Point mutations in a minibinder designed against a bacterial HIT domain-containing protein

Target, the HIT domain-containing protein: MKIVYAPWRMDYLAKDKSKDECVFCDDSACYEDKYVLFKGRYSYVKLNTFPYNCGHLLVIPSTHTKELNGLSIETGVEIMQLLSISCDILKKVYHCDAINVGLNIGKAAGAGIERHLHFHIIPRWEGDVSFYTVCSELRVVSEILDDTYNKLIGDFKKIEL

Starting binder, 63 residues: NDDDDRALMIDVKRLPDGDTWRVTLQAARRGDPYIPEHTFDVPDADFRDGLIREGLAFLAAVQ

The predicted pose of the binder on its target:
């Protein structure tokens, strides 16, 4: 009797390929480590490099999963803490009138993003976020990511969970 | 998409008094037309702690 196929080897290879292409896994070859504002025990906060508005943040669990029920309780608690703290910082730094938080909003910008859960935090201003918002076409031009990082990093460094 | 189990959304809006925020939490599940929703008002001074408290309670209640 010959064993032609090893099911456990297939699972291993599939996991490695998916994770190796993930821009959010810190042990991936494709990991984006620039503009990380805070690294927690189970999650982290970074700038979105393709922002819809000035101050667009991502809160990302360190676990490579695409579903909320794939998160540990500790990770879920930390994410809620970081979502709340991030919104509070954005209100104060950007004086925004509204904030939208959503899970996996928009189309993936690259391979692996749809397979790794991430929360978008998008500040909004009354009158500035008109149809086809100025920030989706004009605000991205008006504030470069280095300036956004410098405005926020001081407040994010003060976080104690 | 069949592999999305639940989506969490948070809407934060400043109220006209300038010092109060209205927060709406929603948790949609694929294939379920019912969308659990919780709305609360929080003063700016209590925003961080209020959102953490209400958010954790909401997530516990929907699961």
């Amino acid at each position: 009797m010959k064993i032609v196929y090893a099911p456990w080897r297939m699972d291993y290879l599939a996991k490695d390929k998916s994770k190796d292409e993930c821009v959010f896994c810190d042990d991936s070859a494709c990991y984006e480590d620039k503009y990380v504002l805070f690294k927690g025990r189970y999650s982290y906060v970074k700038l979105n490099t393709f922002p819809y508005n000035c101050g667009h943040l991502l809160v990302i669990p360190s676990t490579h999963t695409k579903e909320l029920n794939g998160l540990s309780i500790e990770t879920g608690v930390e994410i809620m803490q970081l979502l709340s703290i991030s919104c509070d910082i954005l209100k104060k730094v950007y004086h925004c009138d509204a904030i939208n938080v959503g899970l996996n909003i928009g189309k993936a910008a690259g391979a692996g993003i749809e397979r790794h859960l991430h929360f978008h935090i998008i500040p909004r201003w009354e009158g500035d976020v008109s149809f086809y918002t100025v920030c989706s076409e004009l605000r991205v031009v008006s504030e470069i990511l280095d300036d956004t990082y410098n405005k926020l990093i001081g407040d994010f460094k003060k976080i104690e969970l | 998409n069949d592999d999305d189990d639940r989506a969490l959304m948070i809407d934060v809006k400043r109220l006209p008094d300038g010092d109060t925020w209205r927060v709406t939490l929603q948790a949609a599940r694929r294939g379920d037309p019912y969308i659990p929703e919780h709305t609360f008002d929080v003063p700016d001074a209590d925003f961080r702690d209020g959102l953490i408290r209400e958010g954790l309670a909401f997530l516990a209640a929907v699961q």

The site combines a target strand, around Asp97 to Leu103, with a helical face running from Val77 to Lys91. The binder's first strand pairs with the target strand through backbone hydrogen bonds at Leu8, Ile10, Val12 and Arg14. The binder's helix lays Phe47, Arg48, Leu51, Ile52, Leu56 and Leu59 against the helical face. All structures and effects on binding are computed predictions, presumably reasonable but not measured. Each variant mutates the current lead, initially the starting binder, and is compared with it.

1. Lys13 to Ala leaves predicted affinity about the same, and the starting binder remains the current lead. On the binder's first strand, lysine only grazes target Asp97 and Ala98, as does alanine. The lysine side chain therefore seems to contribute little.

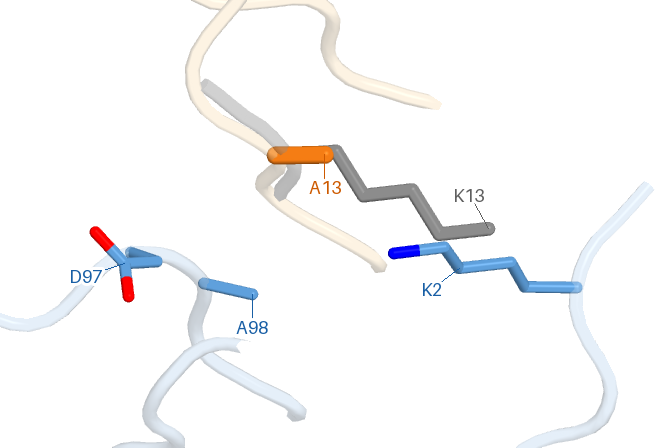
Lys13 to Ala near target Asp97 and Ala98, with the old side chain gray, the new one orange and target residues blue. These views use one predicted model apiece and draw its polar contacts as dashes; the text counts only contacts that most of the models share.

2. Leu51 to Phe makes predicted affinity much higher. Leucine at this helix position rests on target Ser84, whereas phenylalanine reaches Leu83 as well. Binder Phe47 trades its packing against target Asp88 for Ser84, binder Ile52 gains target Met80, and binder Leu8 loses target Phe119. The larger ring probably fills nonpolar space between the helices more completely. This variant becomes the current lead.

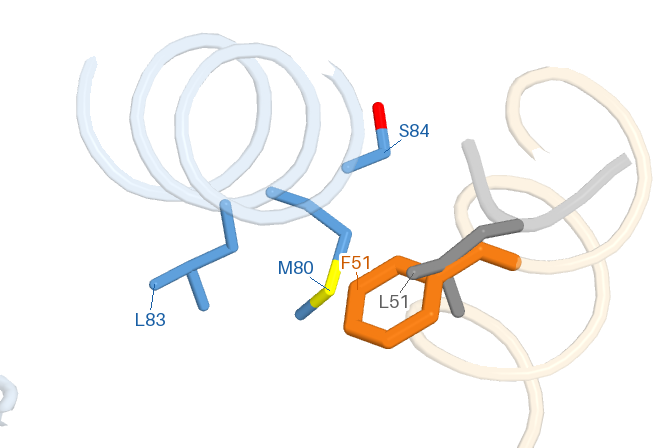
Leu51 to Phe beside target Met80, Leu83 and Ser84.

3. With Arg48 changed to Lys, predicted affinity is much lower. The arginine extends from the binder helix over target Ser84 and Ile85 and forms a salt bridge with Asp88. Lysine keeps the Ile85 contact and has a backbone hydrogen bond to Ser84, but the bridge is gone. Positive charge alone appears insufficient without arginine's reach and broad guanidinium group.

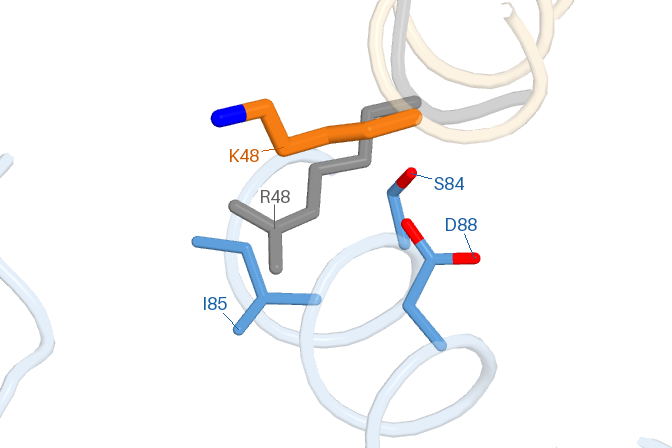
Arg48 to Lys beside target Ser84, Ile85 and Asp88.

4. Ile10 to Thr gives much lower predicted affinity, and the binder can no longer be placed reliably. Isoleucine sits in the paired strand, where it hydrogen-bonds through its backbone to target Val101 and packs against that residue. Threonine is also branched near the backbone, but is smaller and polar, so it probably cannot reproduce the fit.

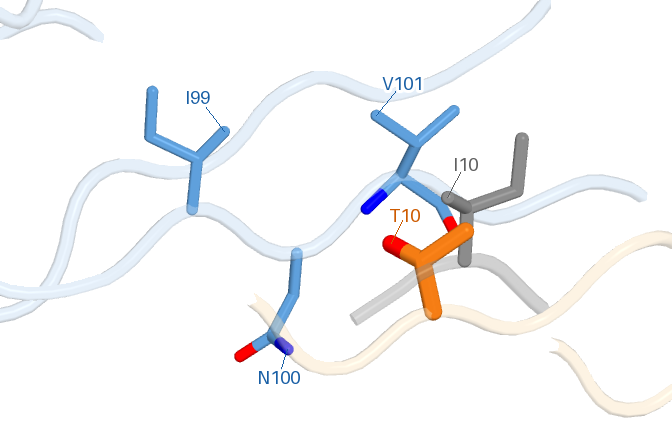
Ile10 to Thr, overlaid on the current lead's pose, with target Ile99, Asn100 and Val101.

5. Predicted affinity is much lower when Leu8 becomes Trp. Both residues keep the strand's backbone hydrogen bond with target Leu103. Tryptophan adds packing against target Leu68 and Leu103, and binder Arg48 gains a backbone hydrogen bond to target Ser84. These added contacts do not explain the decline, although the bulky indole may be hard to accommodate.

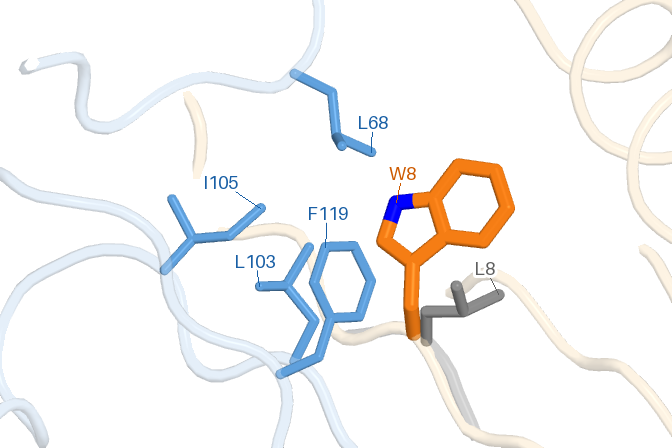
Leu8 to Trp among target Leu68, Leu103, Ile105 and Phe119.

6. Arg14 to Asn has little effect on predicted affinity, so the current lead stands. This strand arginine hydrogen-bonds to the backbone of target Cys96, lies against Asp97 and pairs with the Asp97 backbone. Asparagine keeps only the backbone pairing. Elsewhere, binder Gln63 meets target Leu68 while binder Phe47 leaves target Lys91. Arginine's side-chain contacts seem dispensable when this polar residue replaces it.

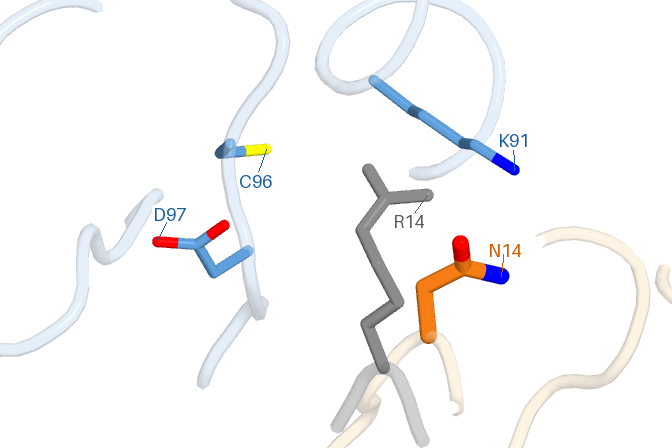
Arg14 to Asn near target Lys91, Cys96 and Asp97.

7. Replacing Val12 with Phe results in much lower predicted affinity and an uncertain binding position. Valine packs against target Ile99 while their backbones hydrogen-bond. An aromatic ring is probably too large for this space and may prevent the strands from closing together.

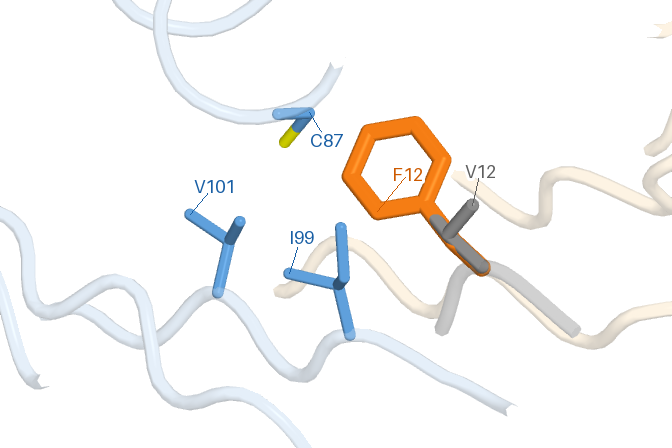
Val12 to Phe near target Cys87, Ile99 and Val101.

8. For Gly55 to Ala, predicted affinity is much lower. Either residue at this helix position makes only marginal contact with target Met80, yet the binder shifts. Binder Ile52 comes off target Met80, binder Arg48 exchanges packing on target Ser84 for a backbone hydrogen bond, and binder Phe47 regains target Asp88. Alanine generally suits helices, but here even a methyl group may disturb their close approach.

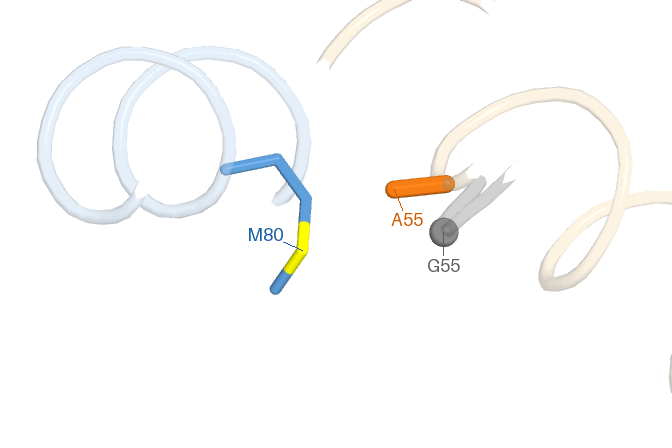
Gly55 to Ala opposite target Met80.

9. Arg14 to Lys leaves predicted affinity essentially unchanged and is not carried forward. Lysine preserves backbone pairing with target Asp97, but loses the packing against it and the hydrogen bond to Cys96. As with asparagine, a polar side chain seems adequate while the strands stay paired.

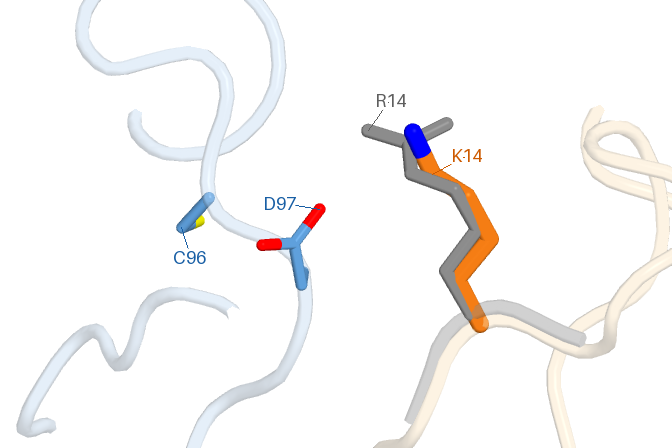
Arg14 to Lys beside target Cys96 and Asp97.

10. Changing Phe47 to Gln makes predicted affinity much lower, with no dependable model of the complex. In the current lead, this helix residue lies across target Ser84, Cys87 and Lys91. A flexible polar amide is probably a poor substitute for a flat ring against cysteine and the hydrocarbon stem of lysine.

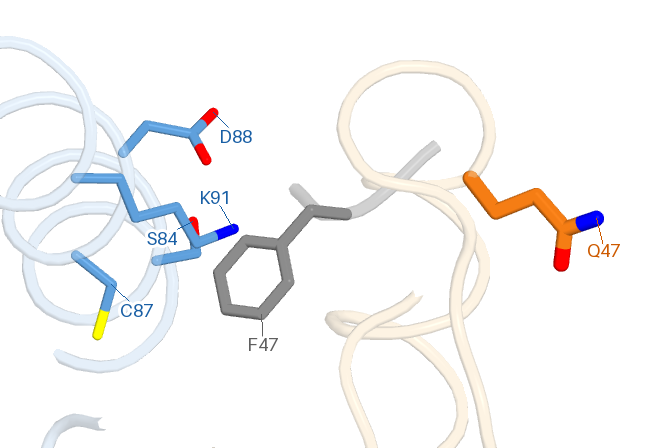
Phe47 to Gln, overlaid on the current lead's pose, with target Ser84, Cys87, Asp88 and Lys91.

11. Arg14 to Ile yields much lower predicted affinity. No reliable bound arrangement emerges, so even the backbone pairing with target Asp97 is in doubt. Losing arginine's contacts with target Cys96 and Asp97 cannot be the whole reason, since asparagine and lysine lose them too. A nonpolar side chain may be ill suited beside the aspartate.

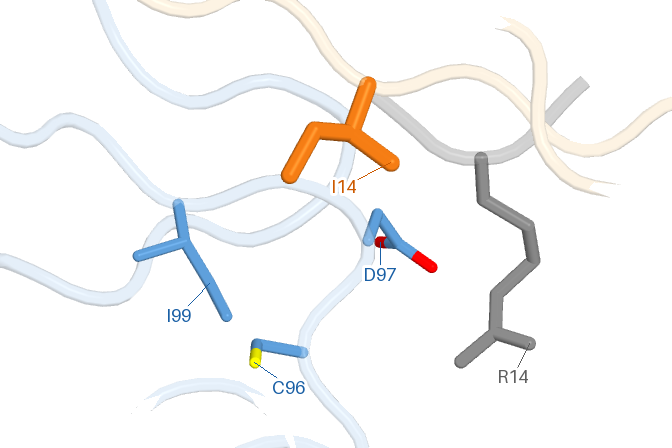
Arg14 to Ile, overlaid on the current lead's pose, with target Cys96, Asp97 and Ile99.

12. Predicted affinity is lower with Leu56 mutated to Lys. Both side chains reach from the binder helix to target Val77 and Met80, but lysine brings a charge to this nonpolar patch, a likely cost. Binder Leu59 and Gln63 gain contacts with target Leu68, and binder Arg48 gains a backbone hydrogen bond to target Ser84. Meanwhile, binder Phe47, Arg48 and Ile52 lose packing against target Lys91, Ser84 and Met80, respectively.

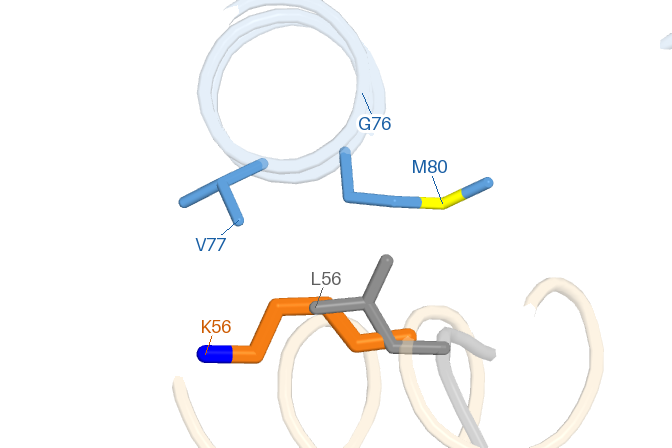
Leu56 to Lys near target Gly76, Val77 and Met80.

13. Ile10 to Leu produces much lower predicted affinity, and the binder's placement becomes unreliable. Leucine matches isoleucine in size and nonpolar character but branches farther from the backbone. Packing against target Val101 may thus depend on exact shape, and leucine's weaker preference for strands could also matter.

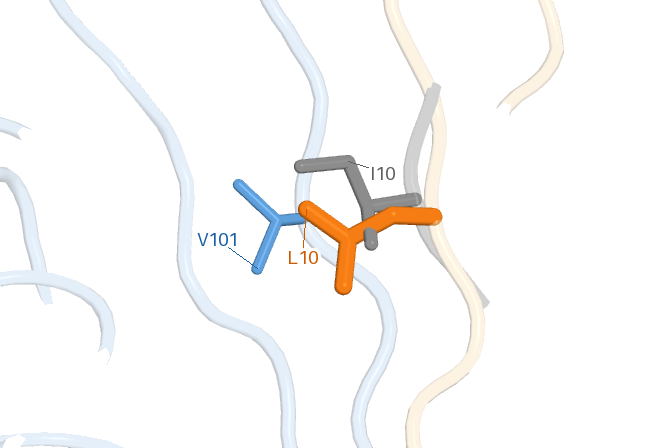
Ile10 to Leu beside target Val101.

14. When Val12 is shortened to Ala, predicted affinity is much lower. The backbone hydrogen bond with target Ile99 survives, but the side-chain packing against it disappears. Binder Trp21 gains contact with target Asp97, and binder Phe47 loses target Lys91. Together with the phenylalanine variant, this suggests a space that alanine underfills and a ring overfills.

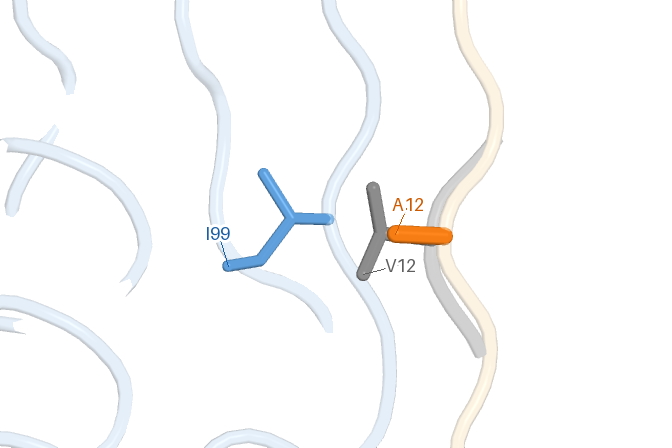
Val12 to Ala beside target Ile99.

15. Arg14 to Leu leads to much lower predicted affinity. Where arginine engages target Cys96 and Asp97, leucine gives no trustworthy bound structure. Since it behaves like isoleucine, their shared nonpolar character is a likelier cause than the position of the branch.

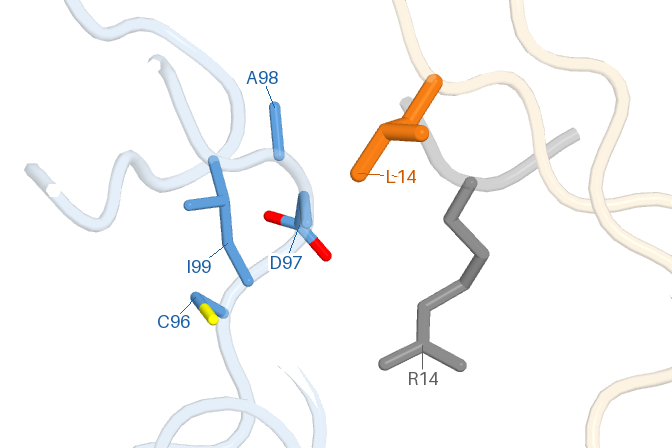
Arg14 to Leu, overlaid on the current lead's pose, with target Cys96, Asp97, Ala98 and Ile99.

16. With Phe51 replaced by Glu, predicted affinity is much lower and the docking is uncertain. The mutation removes the ring that covers target Leu83 and Ser84, and burying a carboxylate there would probably be costly. The preference for phenylalanine over leucine, and both over glutamate, points to a need for nonpolar bulk.

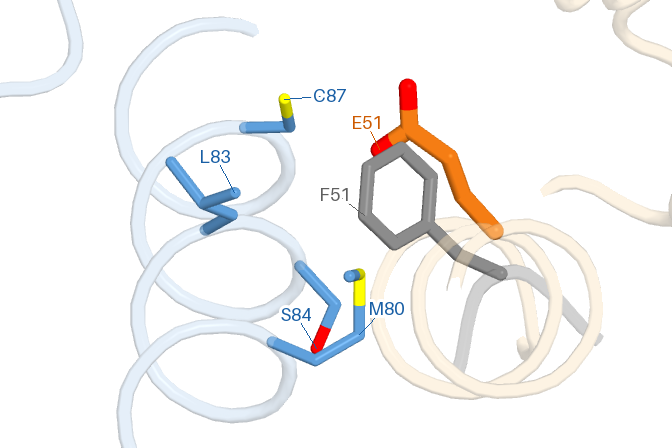
Phe51 to Glu, overlaid on the current lead's pose, with target Met80, Leu83, Ser84 and Cys87.

17. Arg14 to Met gives much lower predicted affinity, without a well-defined position on the target. Methionine is long and flexible like arginine and lysine, but lacks a strongly polar tip to present near target Cys96 and Asp97. Across the variants here, polarity tracks the outcome better than length or charge, though the contacts do not establish why.

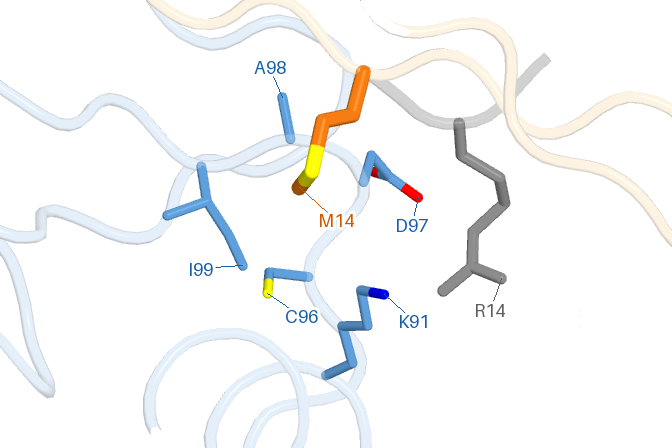
Arg14 to Met, overlaid on the current lead's pose, with target Lys91, Cys96, Asp97, Ala98 and Ile99.

18. Predicted affinity is much lower for Ile10 to Val, and no bound position is assigned with confidence. Valine retains isoleucine's branching and nonpolar character but is one carbon shorter. Taken with threonine and leucine, this suggests that packing against target Val101 needs both the length and the shape of isoleucine.

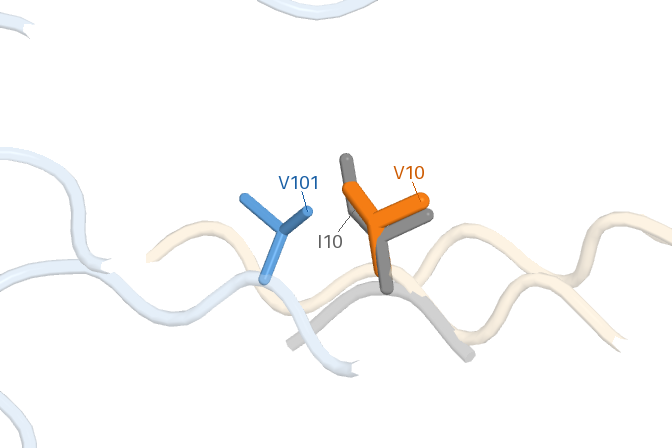
Ile10 to Val beside target Val101.

19. Lys13 to Arg results in higher predicted affinity. Lysine only brushes target Asp97 and Ala98, whereas arginine settles against Ala98. No salt bridge to Asp97 appears, so the benefit may come from the broader side chain covering the target strand. This fits alanine's neutral effect, since lysine has little contact to lose. The variant becomes the current lead.

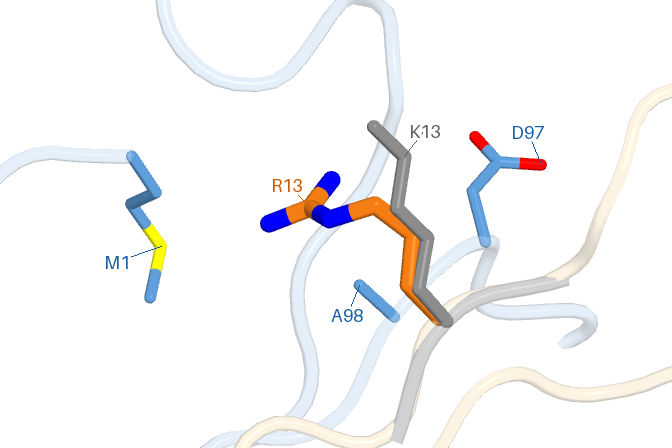
Lys13 to Arg near target Met1, Asp97 and Ala98.

The best design carries Leu51 to Phe and Lys13 to Arg. Its predicted affinity is much higher than the starting binder's, and its interface is modelled with confidence.

Final binder: NDDDDRALMIDVRRLPDGDTWRVTLQAARRGDPYIPEHTFDVPDADFRDGFIREGLAFLAAVQ

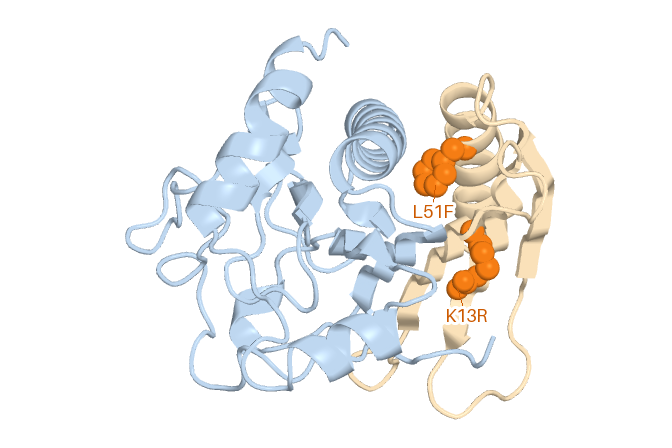
The final complex, with the target pale blue, the binder pale orange and the side chains that differ from the start as orange spheres.

Against this target, the predictions favor a paired strand with closely fitted side chains: binder Ile10 against target Val101, and binder Val12 against target Ile99. Even conservative replacements at binder position 10 fare poorly, as do alanine and phenylalanine at 12 and tryptophan at 8. Binder position 13 favors arginine lying on target Ala98. Position 14 accepts polar arginine, lysine or asparagine, but not isoleucine, leucine or methionine.

On the binder helix, the predictions favor aromatic rings at 47 and 51, covering target Leu83, Ser84, Cys87 and Lys91. They also favor binder Arg48 for the salt bridge to target Asp88, binder Gly55 opposite target Met80, and nonpolar binder Leu56 on target Val77 and Met80. The changes to avoid are polar or charged residues at 47, 51 and 56, added bulk at 55, and lysine in place of arginine at 48.